Substitutions in an antibody Fv directed at an AsnC/Lrp family protein

The target is a transcription regulator AsnC/Lrp ligand binding domain-containing protein from an Actinomycetota bacterium, and the sequence used here may represent a single domain of it. The site spans helical segments and neighbouring loops, with aspartates and lysines lying beside nonpolar side chains.

Target sequence: MKAYILINAGLGIVSDVLDDLRKIDEIKSANSTIGPYDIIALIESSDLSSLGNTIVQKIQKVPGVSKTLTCMIIE

Starting Fv: VH: QITLKESGPTLVKPTQTLTLTCTVSGFSLTEYRVHWIRQPPGKALEWLGVIYPRSGKQYNAAFMSRLTITKDNSKNQVVLTMNNMDPVDTATYYCARAAEMSRTFDYWGQGTLVTVSS VL: DIQMTQSPSSLSASVGDRVTITCKASQDIINDVAWYQQKPGKAPKLLIYDASTRFTGVPDRFSGSGYGTDFTFTISSLQPEDIATYFCQQALRTPLTFGQGTKLEIK

Predicted complex (target, then binder):
């Protein structure tokens, strides 16, 4: 199952946060964006429980991540 | 061997600017965040701020109006500048390396005591 | 800001005793807590991170547990060299915040 994760980071640290996000295996792509969120990441997990764990234990723990919003992909 | 060492003045008068230098060895400032943390005598540690590998910065809001952190990757130095020092700023100042992908501190400098008094 | 309330503030125990120190976060911090040992006049040393993971080289007698807001640090059999102040740190959100510390003494 796939999701887009919309991520906010602090001003001036987006490039550093992006580098760290790209080290997470479940993140298939991550890009900085212009808009209400600083970064959009595509994540892939085997099930809803694994997806939630990736968000809470990996993405939200990346230094500089302040806010995340999960958008489940329904295809 | 991973080391961090704080250097700078140990006595500062009220209103003066403090400048401390953290010299690191055994790791690259392009790979690891370095934080500044202080400990007033007999009190809890206080987080001041962080500089990221690409020179992004975050500061504790309580200090951000008078706090600047900079670095020179080629000199292995991280510099803390704190304006308008007050006697309540008397503390031991530490620089510390954050563990990779973490906000915990795996290596600390020995600390330097800065006394602010007339 | 997330406050870390640590208890007790001081503790006296005998060699061989089990020692337990607790830390309570004012908000849910998942498992994002670290524990440090600080001896007089020295910098802190990291013992435990992610609530329960021992840092490299830390003896097995040191352990941690907890999730959410309530966290526990345990020394299973106190040794003479364990005299120090111990404190927790939340690592989830800036400003990073620390417990006030527990001063551990040997009887």
């Amino acid at each position: 199952m796939k999701a887009y994760i919309l991520i906010n980071a602090g001003l001036g640290i987006v490039s550093d946060v992006l580098d760290d996000l790209r080290k997470i295996d479940e993140i298939k792509s991550a890009n900085s964006t212009i808009g209400p969120y600083d970064i959009i990441a595509l994540i892939e997990s085997s099930d809803l429980s694994s997806l939630g764990n990736t968000i809470v234990q990996k993405i939200q723990k990346v230094p500089g991540v302040s806010k995340t919003l999960t958008c489940m992909i329904i295809e | 061997q991973i080391t961090l060492k704080e250097s700078g003045p140990t006595l500062v008068k009220p209103t003066q600017t403090l400048t401390l230098t953290c010299t690191v060895s055994g790791f690259s400032l392009t790979e690891y965040r370095v934080h500044w943390i202080r400990q007033p005598p007999g009190k809890a540690l206080e987080w001041l701020g962080v500089i990221y590998p690409r020179s992004g910065k975050q500061y504790n809001a309580a200090f951000m109006s008078r706090l600047t952190i900079t670095k020179d990757n080629s000199k292995n130095q991280v510099v803390l500048t704190m304006n308008n020092m007050d006697p309540v700023d008397t503390a031991t100042y530490y620089c510390a390396r954050a563990a990779e992908m973490s906000r915990t501190f795996d290596y600390w400098g020995q600390g330097t005591l800065v006394t602010v008094s007339s | 800001d997330i406050q870390m309330t640590q208890s007790p503030s001081s503790l006296s125990a005998s060699v061989g005793d089990r020692v337990t120190i607790t830390c309570k976060a004012s908000q849910d911090i998942i498992n994002d807590v670290a524990w440090y040992q600080q001896k007089p006049g020295k910098a802190p040393k990291l013992l435990i991170y992610d609530a329960s993971t021992r840092f490299t080289g830390v003896p097995d007698r040191f352990s941690g547990s907890g999730y959410g807001t309530d966290f526990t640090f345990t020394i299973s059999s106190l040794q003479p060299e364990d005299i120090a102040t111990y404190f927790c740190q939340q690592a989830l959100r800036t400003p990073l915040t620390f417990g006030q510390g527990t001063k551990l003494e040997i009887k």

Residues are numbered sequentially along each chain, without an antibody numbering scheme. Antibody residues are labelled heavy or light. Every structure and binding outcome described here comes from computational prediction, not measurement.

In the starting model, CDR-H2 lies against target Ile13, Ser15, Asp16 and Asp19, while CDR-H3 reaches target Asp20 and Lys23. Both loops, along with CDR-H1, also meet target Pro63. The light chain covers target Val56 and Lys61. Each mutant is made from and compared with the parent sequence, meaning the best design up to that point.

Mutant 1. Heavy P53Y + light N31Y is predicted to impair binding. Heavy Pro53 only grazes target Asp16, whereas the tyrosine packs against and hydrogen-bonds to target Asp16 and Asp20. Light position 31 trades a hydrogen bond to target Lys61 for one to target Gln57. Elsewhere, light Asp32 gains a salt bridge to target Lys61, but heavy Glu100 loses its bridge to target Lys23 and light Ile30 leaves target Val56. The losses may outweigh the new contacts, and the parent sequence is retained.

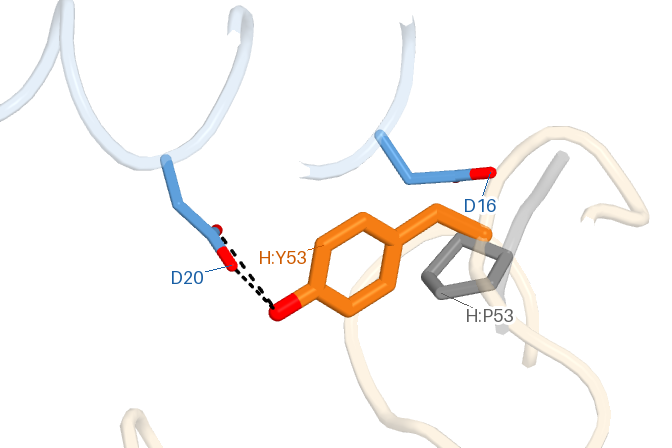
Heavy P53Y beside target Asp16 and Asp20, with the old side chain in gray, the new one in orange and target residues in blue. Only one of the repeated predictions is pictured each time, with dashes for its possible hydrogen bonds; some don't hold up in repeat predictions, and the text doesn't count them.

Mutant 2. With heavy R33A, computed binding goes up. Heavy Arg33, in CDR-H1, rests against target Pro63, while the alanine makes no lasting contact with the target. The contacts alone do not explain the gain, although a long, charged side chain may be costly to accommodate beside a nonpolar ring. This mutant becomes the parent sequence.

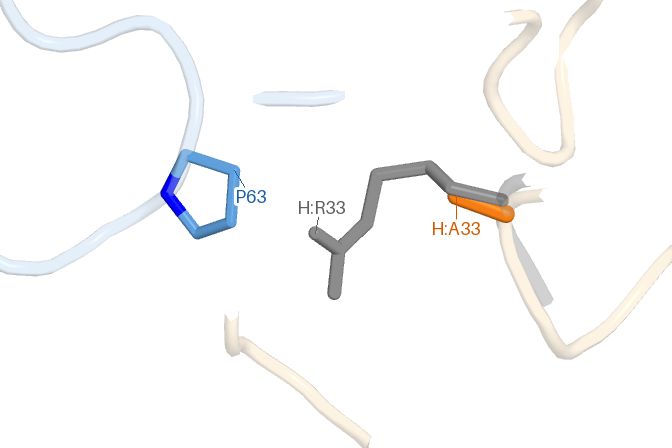
Heavy R33A beside target Pro63.

Mutant 3. Heavy R54S sends computed binding sharply down. In CDR-H2, heavy Arg54 lies along target Ser15, Asp16 and Asp19 and forms a salt bridge with the last of these. Serine keeps the backbone hydrogen bond to target Asp16 and adds one from its side chain, but lacks the length and charge to replace the rest. Heavy Tyr52 also loses its packing against target Pro63, and heavy Gly56 its backbone hydrogen bond to target Asp16. The arginine, which is kept, probably helps to seat the whole loop on this acidic helix.

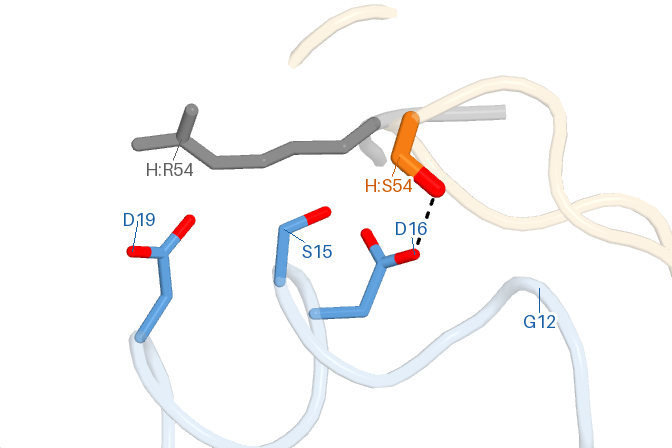
Heavy R54S with target Gly12, Ser15, Asp16 and Asp19.

Mutant 4. Heavy Y52N + S55N is predicted to impair binding severely and is discarded. In the parent, heavy Tyr52 packs against target Ile13, Asp16 and Pro63, while heavy Ser55 hardly reaches target Asp16. The mutant cannot be placed reliably on the target, so its contacts are unknown. Loss of the broad aromatic surface is a plausible cause, though the two substitutions are not separated here.

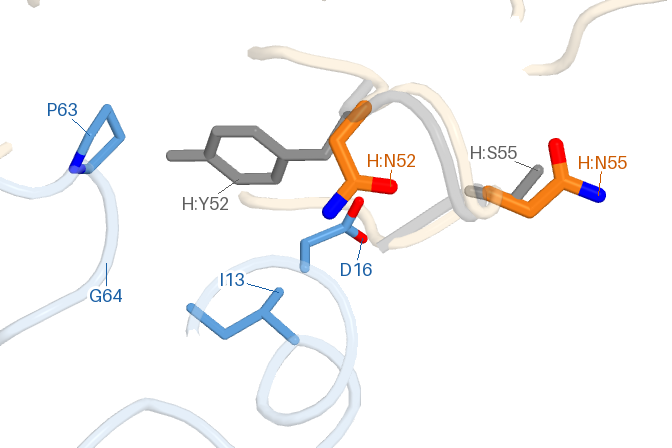
Heavy Y52N + S55N overlaid on the parent's pose, with target Ile13, Asp16, Pro63 and Gly64.

Mutant 5. Heavy S55D leaves computed binding essentially unchanged. Like the serine, the aspartate only brushes target Asp16. A negative charge might be expected to repel that residue, but the side chain appears too peripheral for this to matter. The parent sequence keeps its serine.

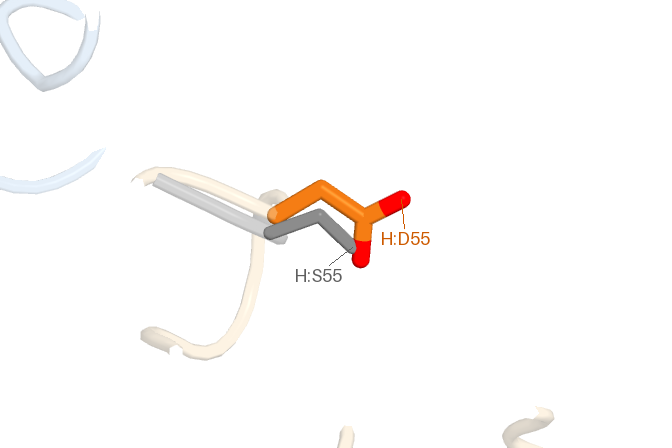
Heavy S55D, with no target residue near enough to be drawn.

Mutant 6. For heavy Y52M + light D32W, computed binding goes down steeply. The methionine still meets target Ile13 and Asp16 but misses target Pro63. In CDR-L1, the tryptophan lies against target Gln60 as well as target Lys61, which light Asp32 already touches in the parent. The antibody shifts on the target, and light Asn31 loses its hydrogen bond to target Lys61. Either the missing heavy-chain ring or the added light-chain bulk could be responsible, and neither substitution is kept.

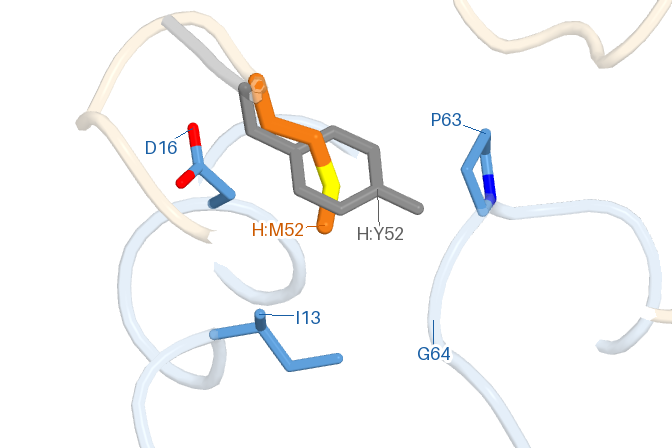
Heavy Y52M with target Ile13, Asp16, Pro63 and Gly64.

Mutant 7. Heavy Y52K is predicted to impair binding greatly, and the tyrosine stays. No dependable arrangement of the complex emerges. Lysine could in principle pair with target Asp16, but the tyrosine it replaces also covers the nonpolar target residues Ile13 and Pro63. This single substitution suggests that a flat ring suits the position much better than a flexible, charged chain.

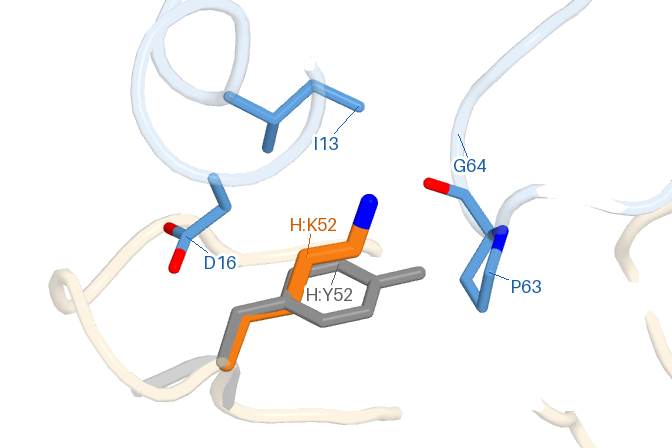
Heavy Y52K superimposed on the parent's pose, near target Ile13, Asp16, Pro63 and Gly64.

Mutant 8. With heavy Y52K + R54W, computed binding falls far below that of the parent sequence, which is retained. The mutant's position on the target is uncertain. Besides lacking the tyrosine ring, it lacks the arginine that pairs with target Asp19, a role tryptophan cannot fill. Since heavy Y52K alone causes a large predicted loss, the tryptophan's own effect cannot be judged.

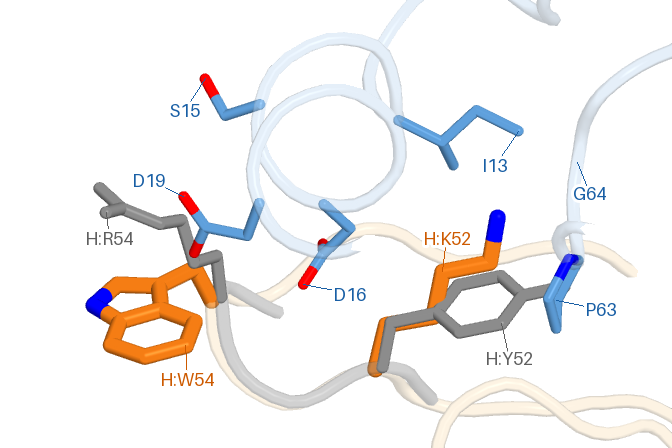
Heavy Y52K + R54W overlaid on the parent's pose, with target Ile13, Ser15, Asp16, Asp19 and Pro63.

Mutant 9. Heavy P53R + M101N is predicted to impair binding markedly. Heavy Arg53 gains a backbone hydrogen bond to target Asp16 and a salt bridge to target Asp20, but brings its positive charge close to target Lys23. In CDR-H3, heavy Met101 packs against target Asp20 and Lys23, whereas the shorter asparagine merely skims the surface. Repulsion and lost packing may both contribute, and the pair is dropped.

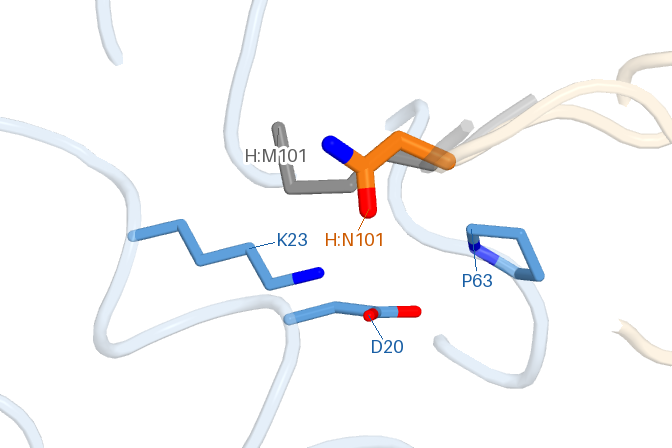
Heavy M101N with target Asp20, Lys23 and Pro63.

Mutant 10. Heavy G56F + M101R lowers computed binding by a wide margin and is not carried forward. The model gives no trustworthy placement, so any explanation must come from the parent. There, the backbone of heavy Gly56 hydrogen-bonds to target Asp16, and phenylalanine might distort that part of the loop. Arginine at heavy position 101 could attract target Asp20 but would also face target Lys23.

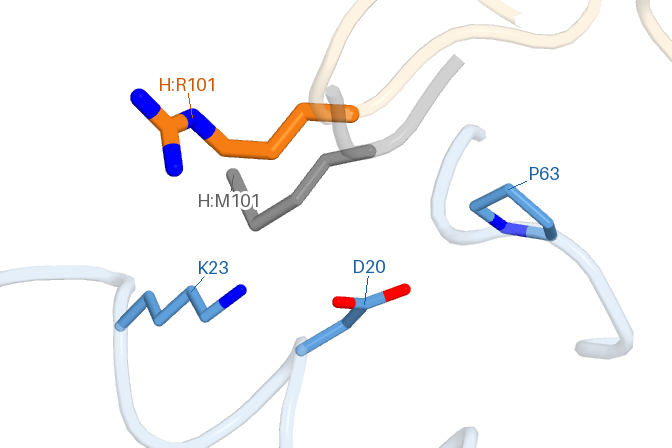
Heavy M101R placed in the parent's pose, beside target Asp20, Lys23 and Pro63.

Mutant 11. For heavy Y52K + light D32F, computed binding again goes down sharply, and the parent sequence stands. The substitutions replace both the ring that covers target Ile13 and Pro63 and the aspartate beside target Lys61. With no well-defined complex, and with heavy Y52K sufficient for a large drop, little can be learned about the phenylalanine.

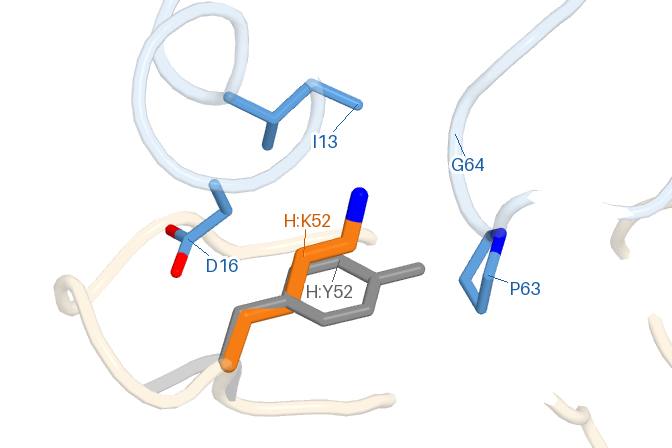
Heavy Y52K overlaid on the parent's pose, with target Ile13, Asp16, Pro63 and Gly64.

Mutant 12. Heavy S55Y + light N31L is predicted to impair binding strongly and is set aside. Its contacts cannot be assigned with confidence. A leucine side chain cannot reproduce the hydrogen bond from light Asn31 to target Lys61. Heavy position 55 accepts aspartate, but may not have room for the much larger tyrosine, so either substitution could be the cause.

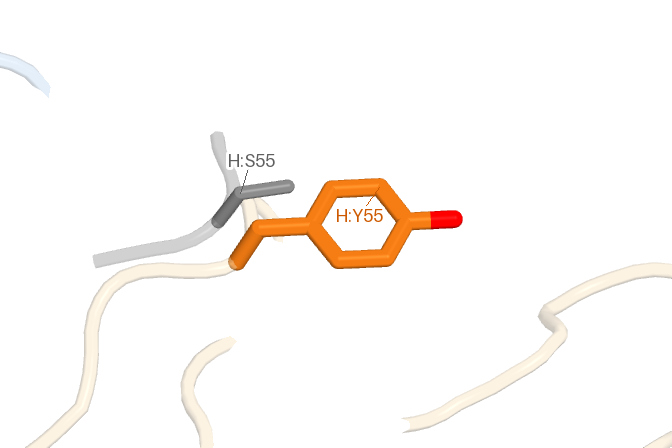
Heavy S55Y, with no target residue within drawing range.

Mutant 13. With heavy R103I, computed binding goes down. Both side chains pack against target Pro63 from CDR-H3, and light Arg93 even gains a contact with target Ser66. These contacts do not account for the decline. The parent sequence is unchanged.

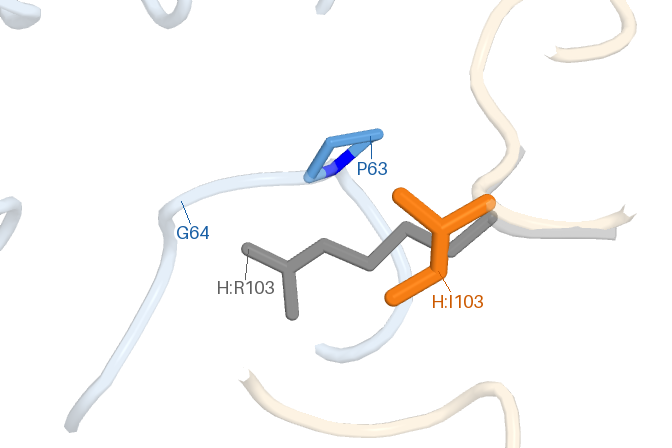
Heavy R103I beside target Pro63 and Gly64.

Mutant 14. Light I29V + R93H is predicted to improve binding. Light position 29, in CDR-L1, has no persistent target contact as either isoleucine or valine. In CDR-L3, light Arg93 hydrogen-bonds to the backbone of target Val65, and the histidine gives up this contact without replacing it. The benefit is not evident from the contacts and may be indirect, perhaps through loop shape or reduced positive charge. Both substitutions enter the parent sequence.

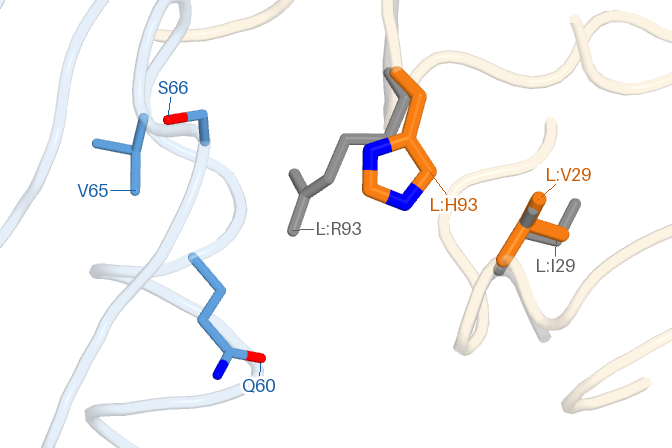
Light I29V + R93H with target Gln60, Val65 and Ser66.

Mutant 15. Heavy S55L + M101G brings computed binding far down and is discarded. The antibody finds no reliable position on the target. Glycine removes the side chain that lies against target Asp20 and Lys23 and may loosen CDR-H3, while leucine adds nonpolar bulk where the serine scarcely meets target Asp16. Their separate effects are unknown.

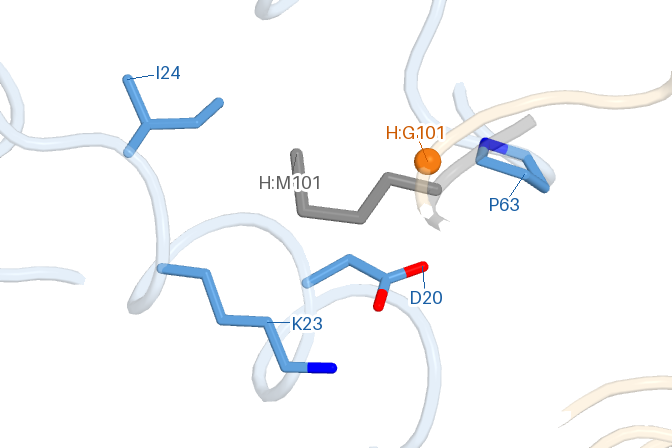
Heavy M101G superimposed on the parent's pose, with target Asp20, Lys23, Ile24 and Pro63.

Mutant 16. With heavy E100L + R103N, computed binding goes up. Heavy Leu100 makes no stable target contact, so the glutamate's salt bridge to target Lys23 is lost. Heavy Asn103 preserves the arginine's packing against target Pro63. Given the result for isoleucine, a compact polar residue may suit this position, but the contacts do not explain the gain and neither substitution is tested alone. Both are adopted.

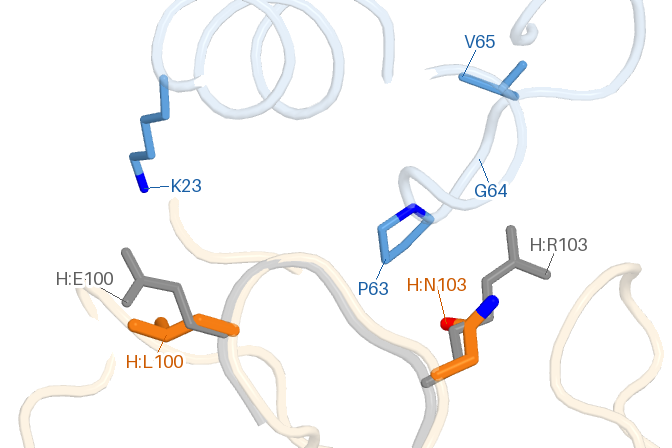
Heavy E100L + R103N with target Lys23, Pro63, Gly64 and Val65.

Mutant 16 is the best design overall, and its predicted binding is far better than that of the starting Fv. It carries heavy R33A + E100L + R103N and light I29V + R93H, and its interface is modelled with confidence.

Final Fv: VH: QITLKESGPTLVKPTQTLTLTCTVSGFSLTEYAVHWIRQPPGKALEWLGVIYPRSGKQYNAAFMSRLTITKDNSKNQVVLTMNNMDPVDTATYYCARAALMSNTFDYWGQGTLVTVSS VL: DIQMTQSPSSLSASVGDRVTITCKASQDVINDVAWYQQKPGKAPKLLIYDASTRFTGVPDRFSGSGYGTDFTFTISSLQPEDIATYFCQQALHTPLTFGQGTKLEIK

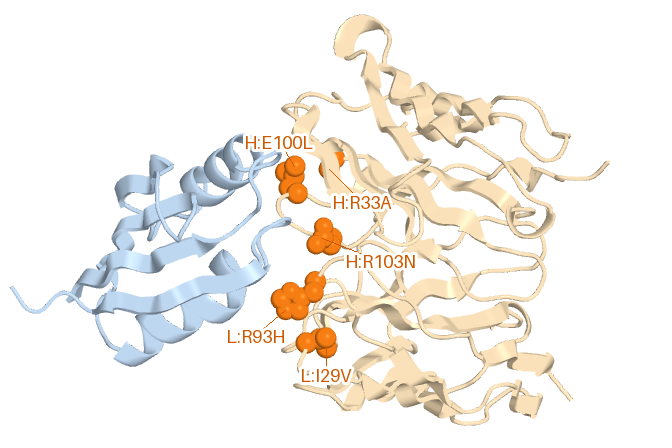
The whole final complex, with the target in pale blue, the antibody in pale orange and side chains that differ from the start as orange spheres.

Against this target, the predictions favor an interface built around CDR-H2. The clearest requirements are an aromatic ring at heavy position 52, lying across target Ile13, Asp16 and Pro63, and a long, positive side chain at heavy position 54 that reaches target Asp19. Heavy Gly56 adds a backbone hydrogen bond to target Asp16, and heavy Gln58 rests against target Ile13.

A flexible, uncharged methionine at heavy position 101 appears to suit the oppositely charged target Asp20 and Lys23. Target Lys61 is surrounded by light Asn31, Asp32, Asp50 and Leu92, which between them supply hydrogen bonding, a salt bridge and packing, while light Ile30 covers target Val56. Small polar or acidic residues seem preferable at light positions 31 and 32, although these positions, like heavy 101, are varied only in double mutants.

The predictions also favor alanine over arginine at heavy position 33 and, alongside their partner substitutions, asparagine at heavy 103 and histidine at light 93. They argue against lysine at heavy 52, serine at heavy 54 and isoleucine at heavy 103, and more tentatively against bulky residues at heavy 53, 55 and 56. Throughout, they favor preserving the central contacts over simply adding new ones.